User: What chemical problem does this site pose for a binder?

Reply: The target, ribonuclease P protein component 4 from a Candidatus Aenigmatarchaeota archaeon, mixes greasy side chains with arginines and lysines across helices, strands and loops. A binder has to cover the nonpolar patches while leaving those charges a partner or access to water. The structures and binding effects here, however believable, are computed rather than measured.

User: The target sequence is: MSEHFFPSVESIREIAQERMRILFNLAREEFHKNPKRARRYVELIRKISMKNKVRIPLEIRRFICRKCNSLLVPASTLRVRVKEKKYVVYQCLNCGFKRRFQIKTKQKS

The starting binder, a 72-residue minibinder with four helices, is: PYEEYFEQFKPFTKVAESYGIDVEDFMKVVFALMDGSEEEFQKAVSEFLNKYDLDPDELEKIFDEMNEMPQQ

Co-folded model of the target and the binder:
Amino acid sequence: MSEHFFPSVESIREIAQERMRILFNLAREEFHKNPKRARRYVELIRKISMKNKVRIPLEIRRFICRKCNSLLVPASTLRVRVKEKKYVVYQCLNCGFKRRFQIKTKQKS
Amino acid sequence: PYEEYFEQFKPFTKVAESYGIDVEDFMKVVFALMDGSEEEFQKAVSEFLNKYDLDPDELEKIFDEMNEMPQQ
């Protein structure tokens, strides 16, 4: 008798997130030899997330540019600098998206 | 986990090792910068600088070395 499985909401989320992990690993494998294909895998991750209304897992999401879907790789697509000795600036080099944070020093008592 | 990211973040880990910094501690700062709130970043960077007795100038130097590494 064939197994019939009616996925619950939790099963749908788990299946979608596993597909996202598979695509992320493919994107990492392709990044250096075919950056265009790596970006397409990331675009598919976002499509799965949107279609199923499931958040991209944190261990994946943190390595994807929020604006352009580039993999964030140091010295390639990711640049981090300290500016004016008080700001740390993160920048995606593919699209220019930036985050800036002030470094708070311990100058007060 | 950490080993999976080693190839992608080799410049970070290489620089951290040259300063005698635990890569995991350094990566907490990097992750807070990439996906954390400003409050999470302030906590992570403050703890890191205090643990290793670093100032912002030294942190800038670490990041500058990372940015100058050639792509592979």
């Amino acid at each position: 008798m064939s197994e019939h499985f009616f996925p619950s909401v939790e099963s749908i989320r788990e299946i979608a997130q596993e597909r996202m992990r598979i695509l992320f690993n493919l994107a990492r494998e392709e990044f250096h030899k075919n950056p265009k294909r790596a970006r397409r895998y990331v675009e598919l991750i976002r499509k799965i997330s949107m279609k199923n209304k499931v958040r991209i897992p944190l261990e994946i999401r943190r390595f994807i540019c929020r604006k352009c879907n580039s993999l964030l790789v140091p010295a390639s697509t990711l640049r981090v600098r300290v500016k004016e000795k008080k700001y740390v600036v993160y920048q995606c080099l593919n699209c220019g998206f930036k985050r800036r944070f002030q470094i708070k020093t311990k100058q007060k008592s | 986990p950490y080993e999976e990211y080693f190839e992608q973040f080799k410049p970070f880990t290489k620089v951290a090792e040259s300063y005698g910094i635990d890569v995991e501690d350094f990566m907490k700062v990097v992750f807070a910068l990439m996906d954390g709130s400003e409050e999470e970043f302030q906590k992570a960077v403050s703890e890191f600088l205090n643990k290793y007795d670093l100032d912002p100038d030294e942190l800038e130097k670490i990041f500058d070395e990372m940015n100058e590494m050639p792509q592979q």

The first mutant combines Gln8→Tyr, Phe41→Gln and Gln42→Asp. Binder Gln8 grazes the target near Val73, Phe41 rests on target Val88 and Phe101, and Gln42 hydrogen-bonds to the backbone of target Gln102 and Lys104. Is it worse at binding than the start?

Reply: Yes, it is predicted to be worse, with no reliable placement on the target. Gln41 may suit the nonpolar patch poorly, and Asp42 cannot donate side-chain hydrogen bonds. The start remains the running best.

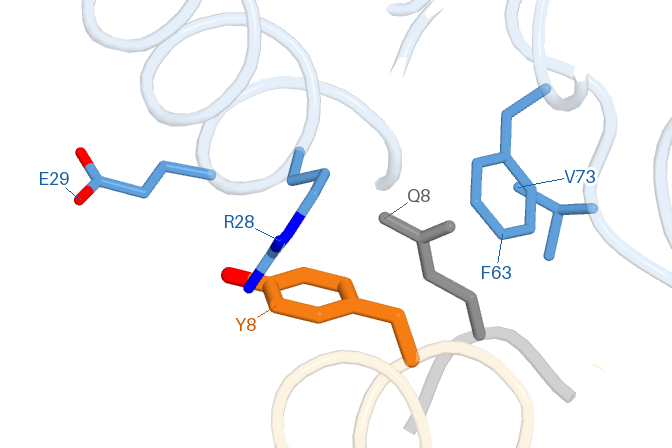
Gln8→Tyr near target Arg28, Phe63 and Val73, with the old side chain gray, the new one orange and target residues blue. The close-ups each come from a single predicted structure, whose polar contacts are dashed; the text follows the consensus of the predictions, so the two can differ.

User: Next are Phe12→Ile, Glu38→Lys and Glu60→Ile. Phe12 lies against target Pro74 and Leu78, Glu38 against target Phe101, and Glu60 against target Val82. Would this mutant bind weaker than the running best, or stronger?

Reply: Much weaker, by prediction, and its position is uncertain. Removing two acids and adding a lysine plausibly hurts against such a basic surface.

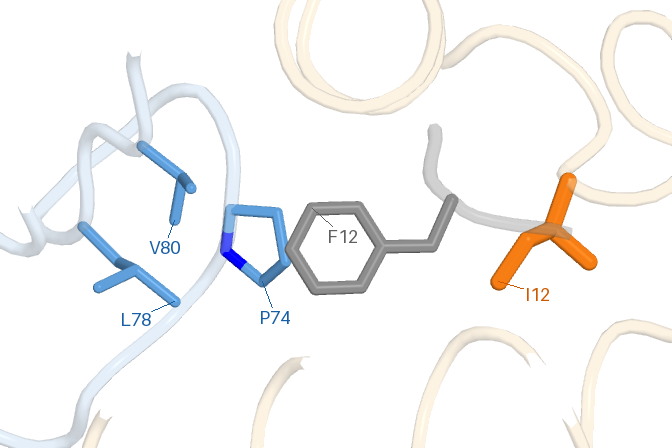
Phe12→Ile, laid onto the earlier pose, near target Pro74, Leu78 and Val80.

User: Tyr5 touches target Phe63, Asp35 forms a salt bridge with target Arg61, and Leu59 skims target Val82, Val88 and Ile103. True or false: Tyr5→Phe, Asp35→Pro and Leu59→Val would cost some binding.

Reply: True, the model loses binding and finds no dependable arrangement. Proline may constrain the binder's loop awkwardly, and valine shortens the reach from helix 4.

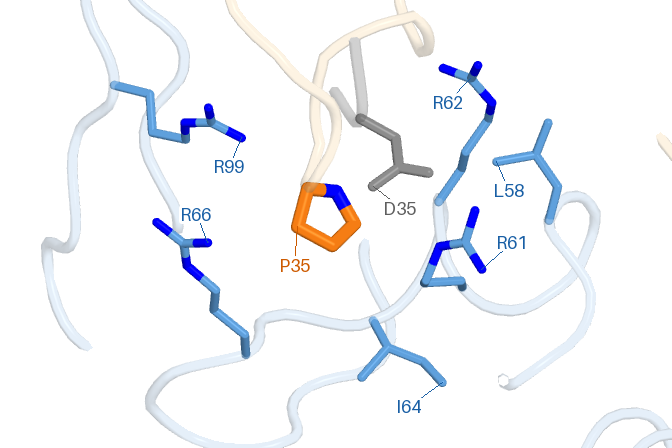
Asp35→Pro near target Arg61, Arg62 and Arg99.

User: Take Phe31→Gly, Leu59→Tyr and Phe63→Leu. Binder Phe31 leans on target Arg62 and Phe63, while binder Phe63 covers target Val80 and Val82, near Leu59's light contacts. Is this mutant worse?

Reply: Yes, far worse in the prediction, with no trustworthy complex. Two rings leave the nonpolar interface, and glycine probably also destabilizes helix 2.

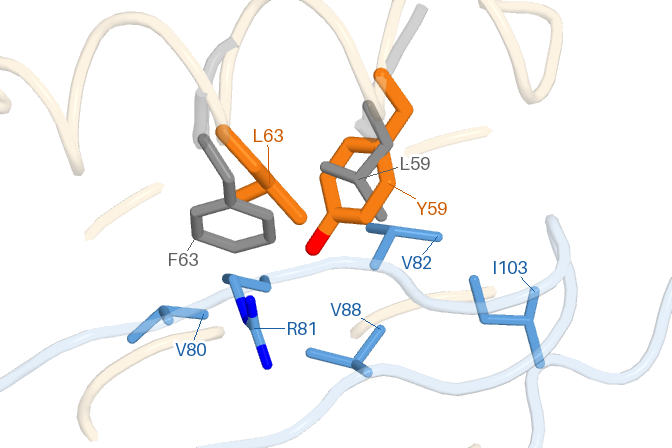
Phe63→Leu and Leu59→Tyr, laid onto the earlier pose, near target Val80, Val82 and Val88.

User: What about Tyr5→His, Asp35→Glu and Phe41→Tyr? The old residues meet the target at Phe63, Arg61 and Val88/Phe101, respectively. Weaker or stronger?

Reply: Most likely weaker, as computed, and the docking is unresolved. Glu35 preserves the charge, so an acid there is evidently not enough. His5 and Tyr41 may bring unwelcome polarity to greasy contacts.

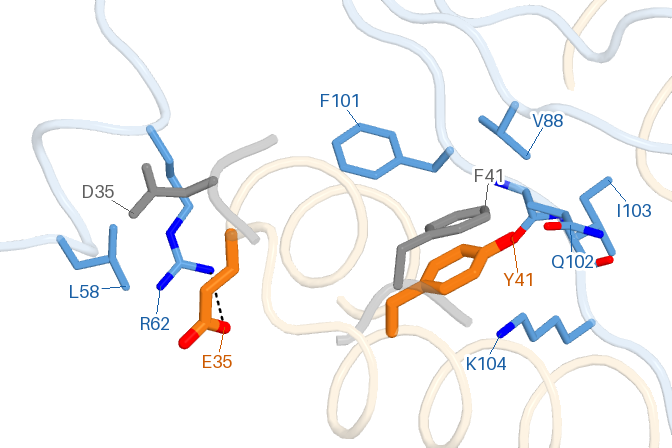
Asp35→Glu and Phe41→Tyr near target Arg62, Val88 and Phe101.

User: Glu38 sits on target Phe101, Ser46 brushes target Lys106, and Asn67 hydrogen-bonds to the backbone of target Val80. True or false: Glu38→Asp, Ser46→Asn and Asn67→Thr would cost binding.

Reply: True, a loss is predicted, without a clear binding mode. Threonine may be too short to reach the strand backbone as asparagine does.

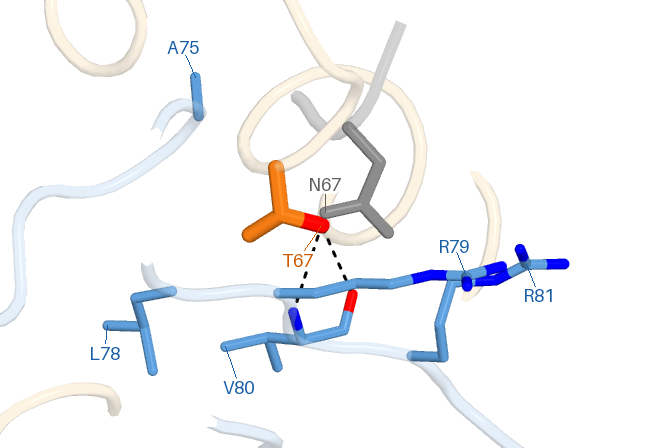
Asn67→Thr near target Arg79, Val80 and Arg81.

User: Now Phe12→Gln, Asp35→Phe and Glu38→Trp, at the contacts with target Pro74/Leu78, Arg61 and Phe101. Is this worse than the running best?

Reply: Yes, it is predicted to be far worse, and cannot be placed with confidence. Large rings replacing acids could crowd the basic surface, while Gln12 puts an amide against nonpolar partners.

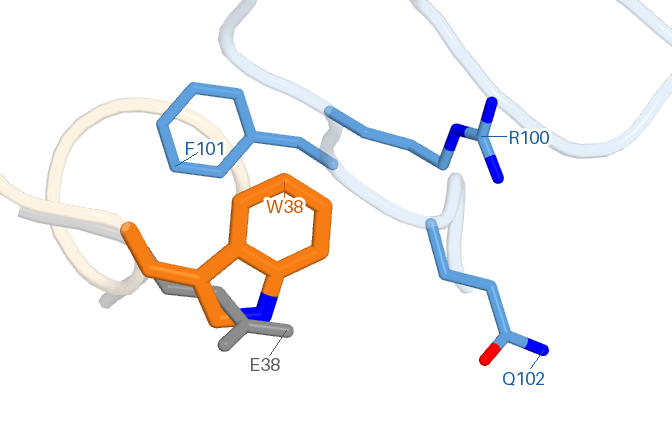
Glu38→Trp, laid onto the earlier pose, near target Arg100, Phe101 and Gln102.

User: Consider Asp35→His, Phe41→Tyr and Gln42→Arg. These replace the bridge to target Arg61, the ring on target Val88 and Phe101, and the amide by target Lys104. Weaker or stronger?

Reply: Much weaker, the model suggests, with the complex left undefined. Arg42 would face a like charge in target Lys104, which is one plausible cause.

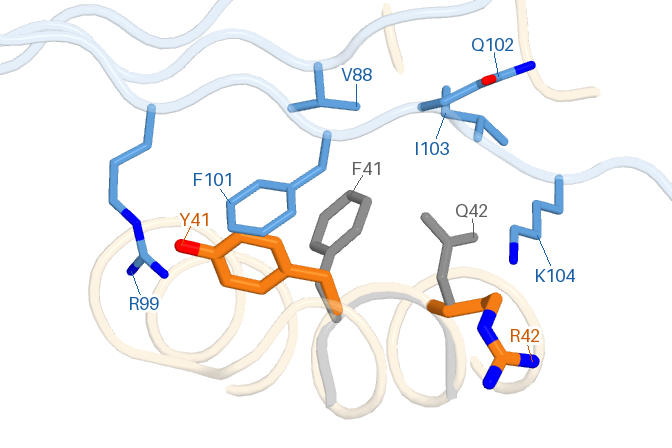
Gln42→Arg and Phe41→Tyr, laid onto the earlier pose, near target Val88, Phe101 and Lys104.

User: Glu4 makes a backbone hydrogen bond with target Arg28, Gln8 lightly meets target Val73 and its surroundings, and Phe12 covers target Pro74 and Leu78. True or false: Glu4→Arg, Gln8→Ser and Phe12→Trp would cost binding.

Reply: False; predicted binding is about the same, so the start stays. Arg4 has no lasting contact, Ser8 still only grazes, and Trp12 extends to target Val80. Asp35 switches its salt bridge to target Arg62. Gains and losses may cancel.

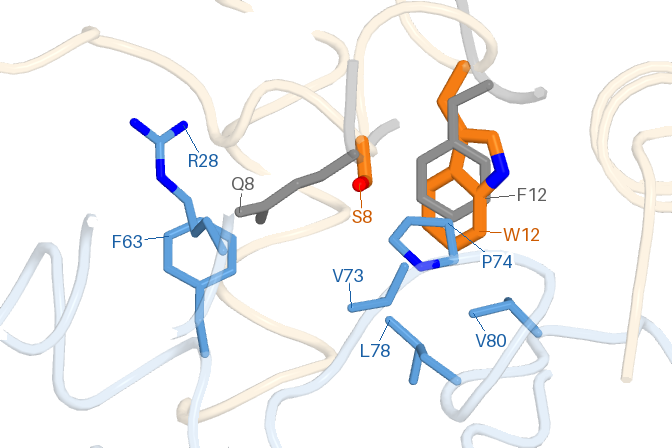
Phe12→Trp and Gln8→Ser near target Val73, Pro74, Leu78 and Val80.

User: Next come Phe41→Tyr, Asp57→Tyr and Gln72→Glu. Phe41 contacts target Val88 and Phe101, Asp57 pairs with target Lys85, and Gln72 has no steady partner. Is this mutant worse?

Reply: Yes, the prediction is worse and the geometry uncertain. Tyr57 cannot form the salt bridge. Tyr41 again accompanies a loss, though it never appears alone.

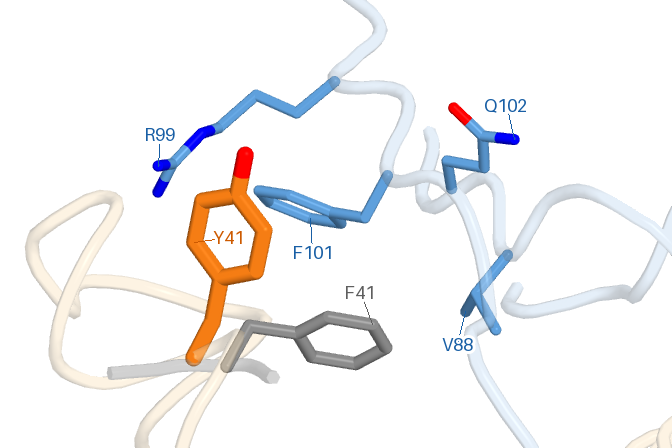
Phe41→Tyr near target Val88 and Phe101.

User: Glu7 makes no regular contact, Asp35 engages target Arg61 and Arg62, and Asn50 just reaches target Lys106. With Glu7→Asp, Asp35→Gly and Asn50→Glu, is binding weaker or stronger?

Reply: Stronger, by prediction, and all three mutations enter the new running best. Asp7 stays unengaged, while Glu50 forms a salt bridge with target Lys106. Gly35 gives up its bridge, but binder Phe31 gains a backbone hydrogen bond with target Arg62, and binder Met34 reaches target Arg62 and Leu78. Glycine may let the loop settle closer, which would fit the losses with larger replacements, though Glu50 could also account for the gain.

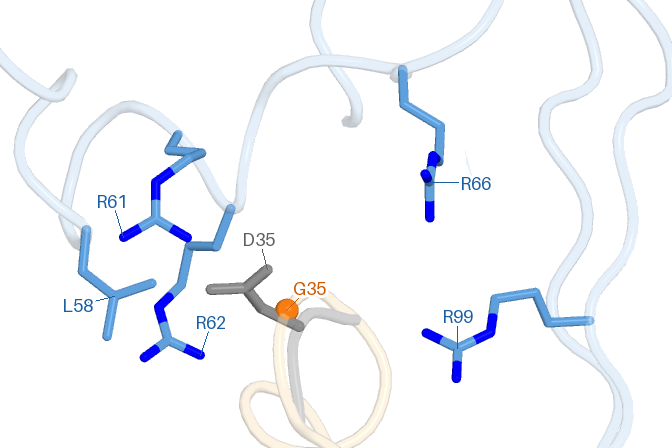
Asp35→Gly near target Arg61, Arg62 and Arg99.

User: In this running best, Gln8 touches target Val73, Phe41 touches target Val88, Phe101 and Ile103, and Gln42 bonds to the backbone of target Gln102 and Lys104. True or false: Gln8→Leu, Phe41→Val and Gln42→Asn would cost binding.

Reply: False; it gains predicted binding, and all three carry forward. Leu8 adds target Phe63, a good nonpolar match. Val41 keeps only target Phe101, and Asn42 rests on target Lys104 without the hydrogen bonds. Binder Asp7 now pairs with target Arg28, and binder Leu33 and Gly36 make backbone hydrogen bonds with target Arg99. Smaller side chains on helix 3 perhaps allow a snugger fit.

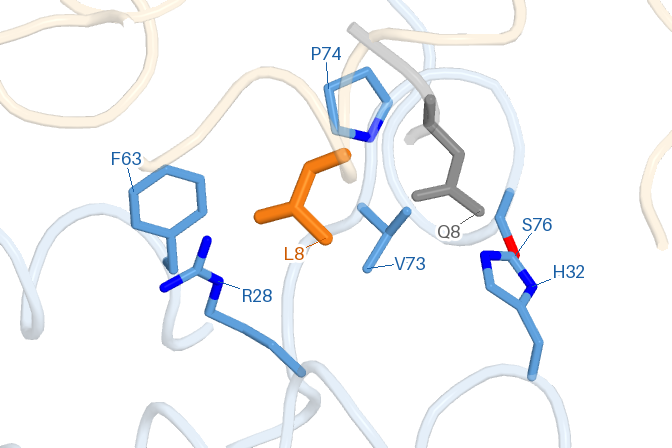
Gln8→Leu near target Arg28, Phe63 and Val73.

User: Tyr5 now lies among target Phe24, Arg28, Glu59 and Phe63, Gly36 bonds to target Arg99, and Asn42 meets target Lys104. Do Tyr5→Arg, Gly36→Asp and Asn42→Gln make binding worse?

Reply: No, it is modelled as roughly equivalent, and the running best stands. Arg5 trades its packing for a backbone hydrogen bond with target Arg28, which loses its links to binder Glu4 and Asp7. Asp36 bridges to target Arg61, and Gln42 bonds to the backbone of target Gln102, possibly compensating.

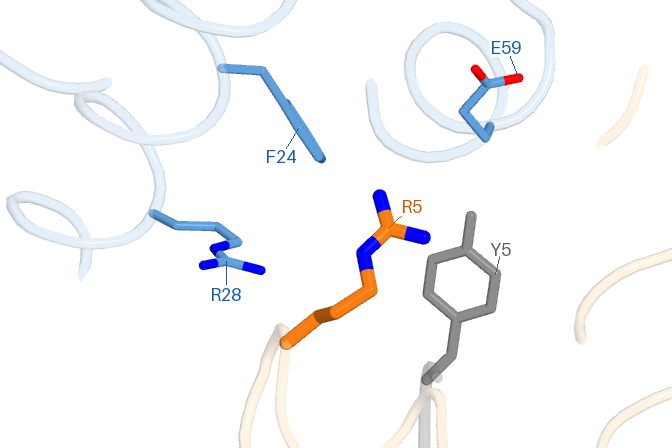
Tyr5→Arg, with the old binder laid onto the new pose, near target Phe24, Arg28 and Glu59.

User: Glu4 bonds to target Arg28, Leu8 touches target Phe63 and Val73, and binder Phe63 spans target Val80, Arg81 and Val82. Would Glu4→Gln, Leu8→Phe and Phe63→Tyr bind weaker or stronger?

Reply: Weaker, most likely, according to the model. Gln4 and Tyr63 keep their partners, and Phe8 even adds target Arg28 and Pro74, so the contacts don't explain the loss. The tyrosine hydroxyl may be costly to bury.

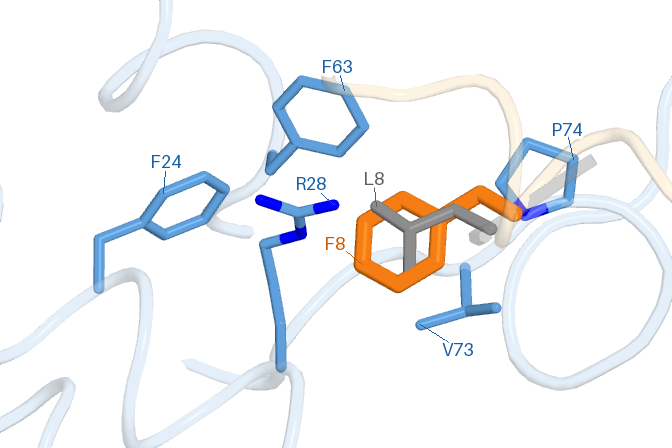
Leu8→Phe near target Arg28, Phe63, Val73 and Pro74.

User: Glu4 has that bond with target Arg28, Leu59 now sits on target Val82, and Gln72 brushes target His32. True or false: Glu4→Asp, Leu59→Gly and Gln72→Glu would cost binding.

Reply: True, a large loss is predicted, with no credible placement. Gly59 removes a nonpolar contact and probably loosens helix 4.

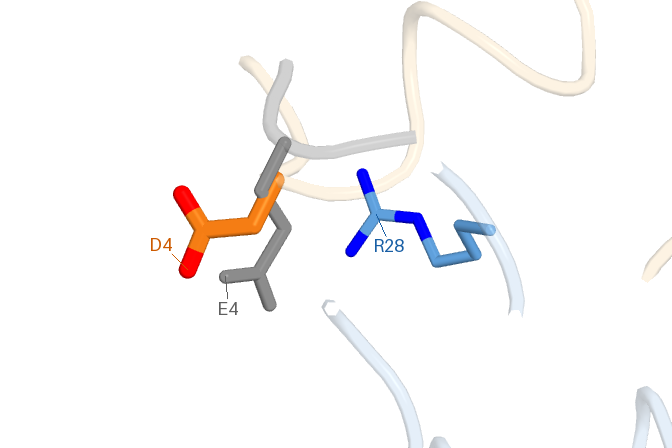
Glu4→Asp near target Arg28.

User: Leu33 nestles among target Val80, Val88 and Phe101 and bonds to target Arg99. Val41 touches target Phe101, and Asp64 grazes target Arg81. Is the mutant with Leu33→Met, Val41→His and Asp64→Phe worse?

Reply: Yes, far worse as computed. Met33 touches target Val88 and Tyr90 but loses Leu33's other partners. His41 stays on target Phe101, and Phe64 finds no stable contact. Branched leucine probably fits this patch better, though the mutations can't be separated.

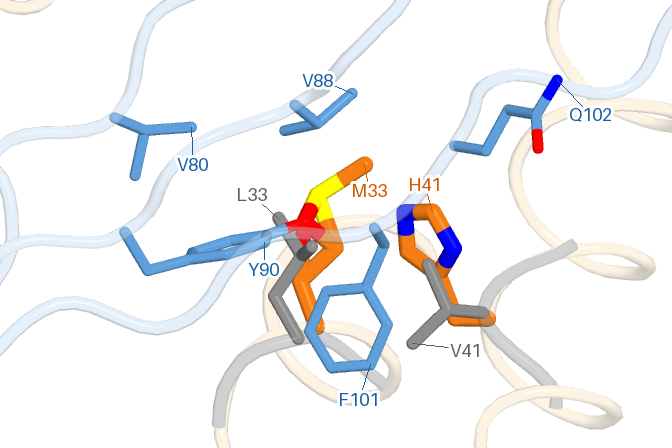
Leu33→Met and Val41→His near target Val80, Val88, Tyr90 and Phe101.

User: Phe12 lies on target Pro74 and Ala75, Val45 on target Val88, and Pro56 on target Lys85 and Ile103. Would Phe12→Val, Val45→Met and Pro56→Ile bind weaker or stronger?

Reply: Much stronger, the model predicts, making this the running best. Ile56 extends to target Thr105, Val12 keeps only target Pro74, and Met45 merely skims target Val88. Binder Glu4 takes over the salt bridge to target Arg28 from Asp7. Binder Phe9 gains target Phe63, Leu8 shifts from that ring to target Phe31, and Leu33 loses target Val80. Better packing by Ile56 and a reseated helix 1 may both contribute. Since Val12 appears here, the earlier Ile12 mutant's loss may have come from its other mutations.

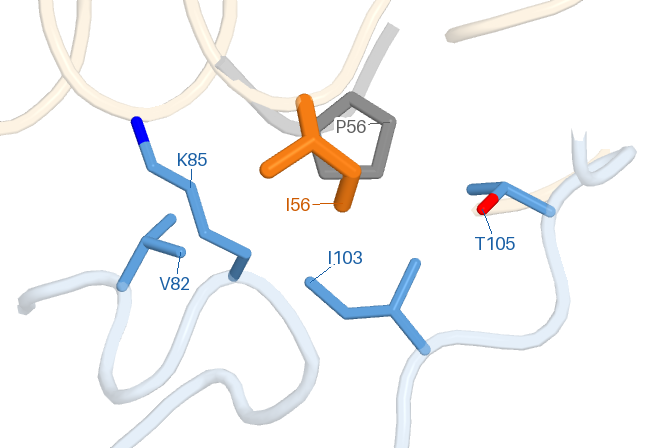
Pro56→Ile near target Lys85, Ile103 and Thr105.

User: Which design is best overall?

Reply: That one, predicted to bind far better than the start, with a confidently modelled interface. It carries Glu7→Asp, Gln8→Leu, Phe12→Val, Asp35→Gly, Phe41→Val, Gln42→Asn, Val45→Met, Asn50→Glu and Pro56→Ile.

Its sequence is: PYEEYFDLFKPVTKVAESYGIDVEDFMKVVFALMGGSEEEVNKAMSEFLEKYDLDIDELEKIFDEMNEMPQQ

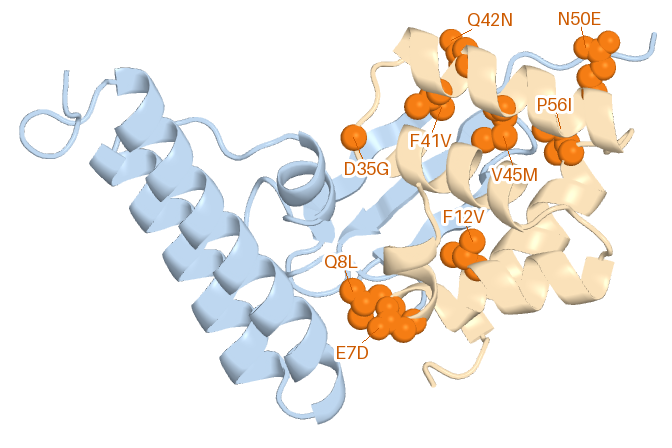
The whole final complex, with the target pale blue, the binder pale orange and side chains that differ from the start as orange spheres.

User: What does this target want from a binder?

Reply: Every mutant changes several positions, so single-residue lessons are inferences. The predictions favor nonpolar cover of two regions. Binder Tyr5, Leu8, Phe9, Val12, Phe31 and Met34 cover the area around target Phe63, Val73 and Pro74. Binder Leu33, Val41, Ile56, Leu59 and Phe63 cover the area around target Val80, Val82, Val88, Phe101 and Ile103. Modest aliphatic side chains serve well at binder positions 8, 12, 41 and 56, alongside rings at 31 and 63.

At the edges, the predictions favor binder acids, with Glu4 facing target Arg28 and Asp57 and Glu60 facing target Lys85. They also favor Asn67 bonding to the backbone of target Val80, and glycine at loop position 35.

They disfavor polar groups at binder position 41, bulk at 35, and glycine at helical positions 31 and 59. Every mutant replacing binder Glu38, Leu59 or Phe63 is predicted to lose binding, so those residues are safest kept.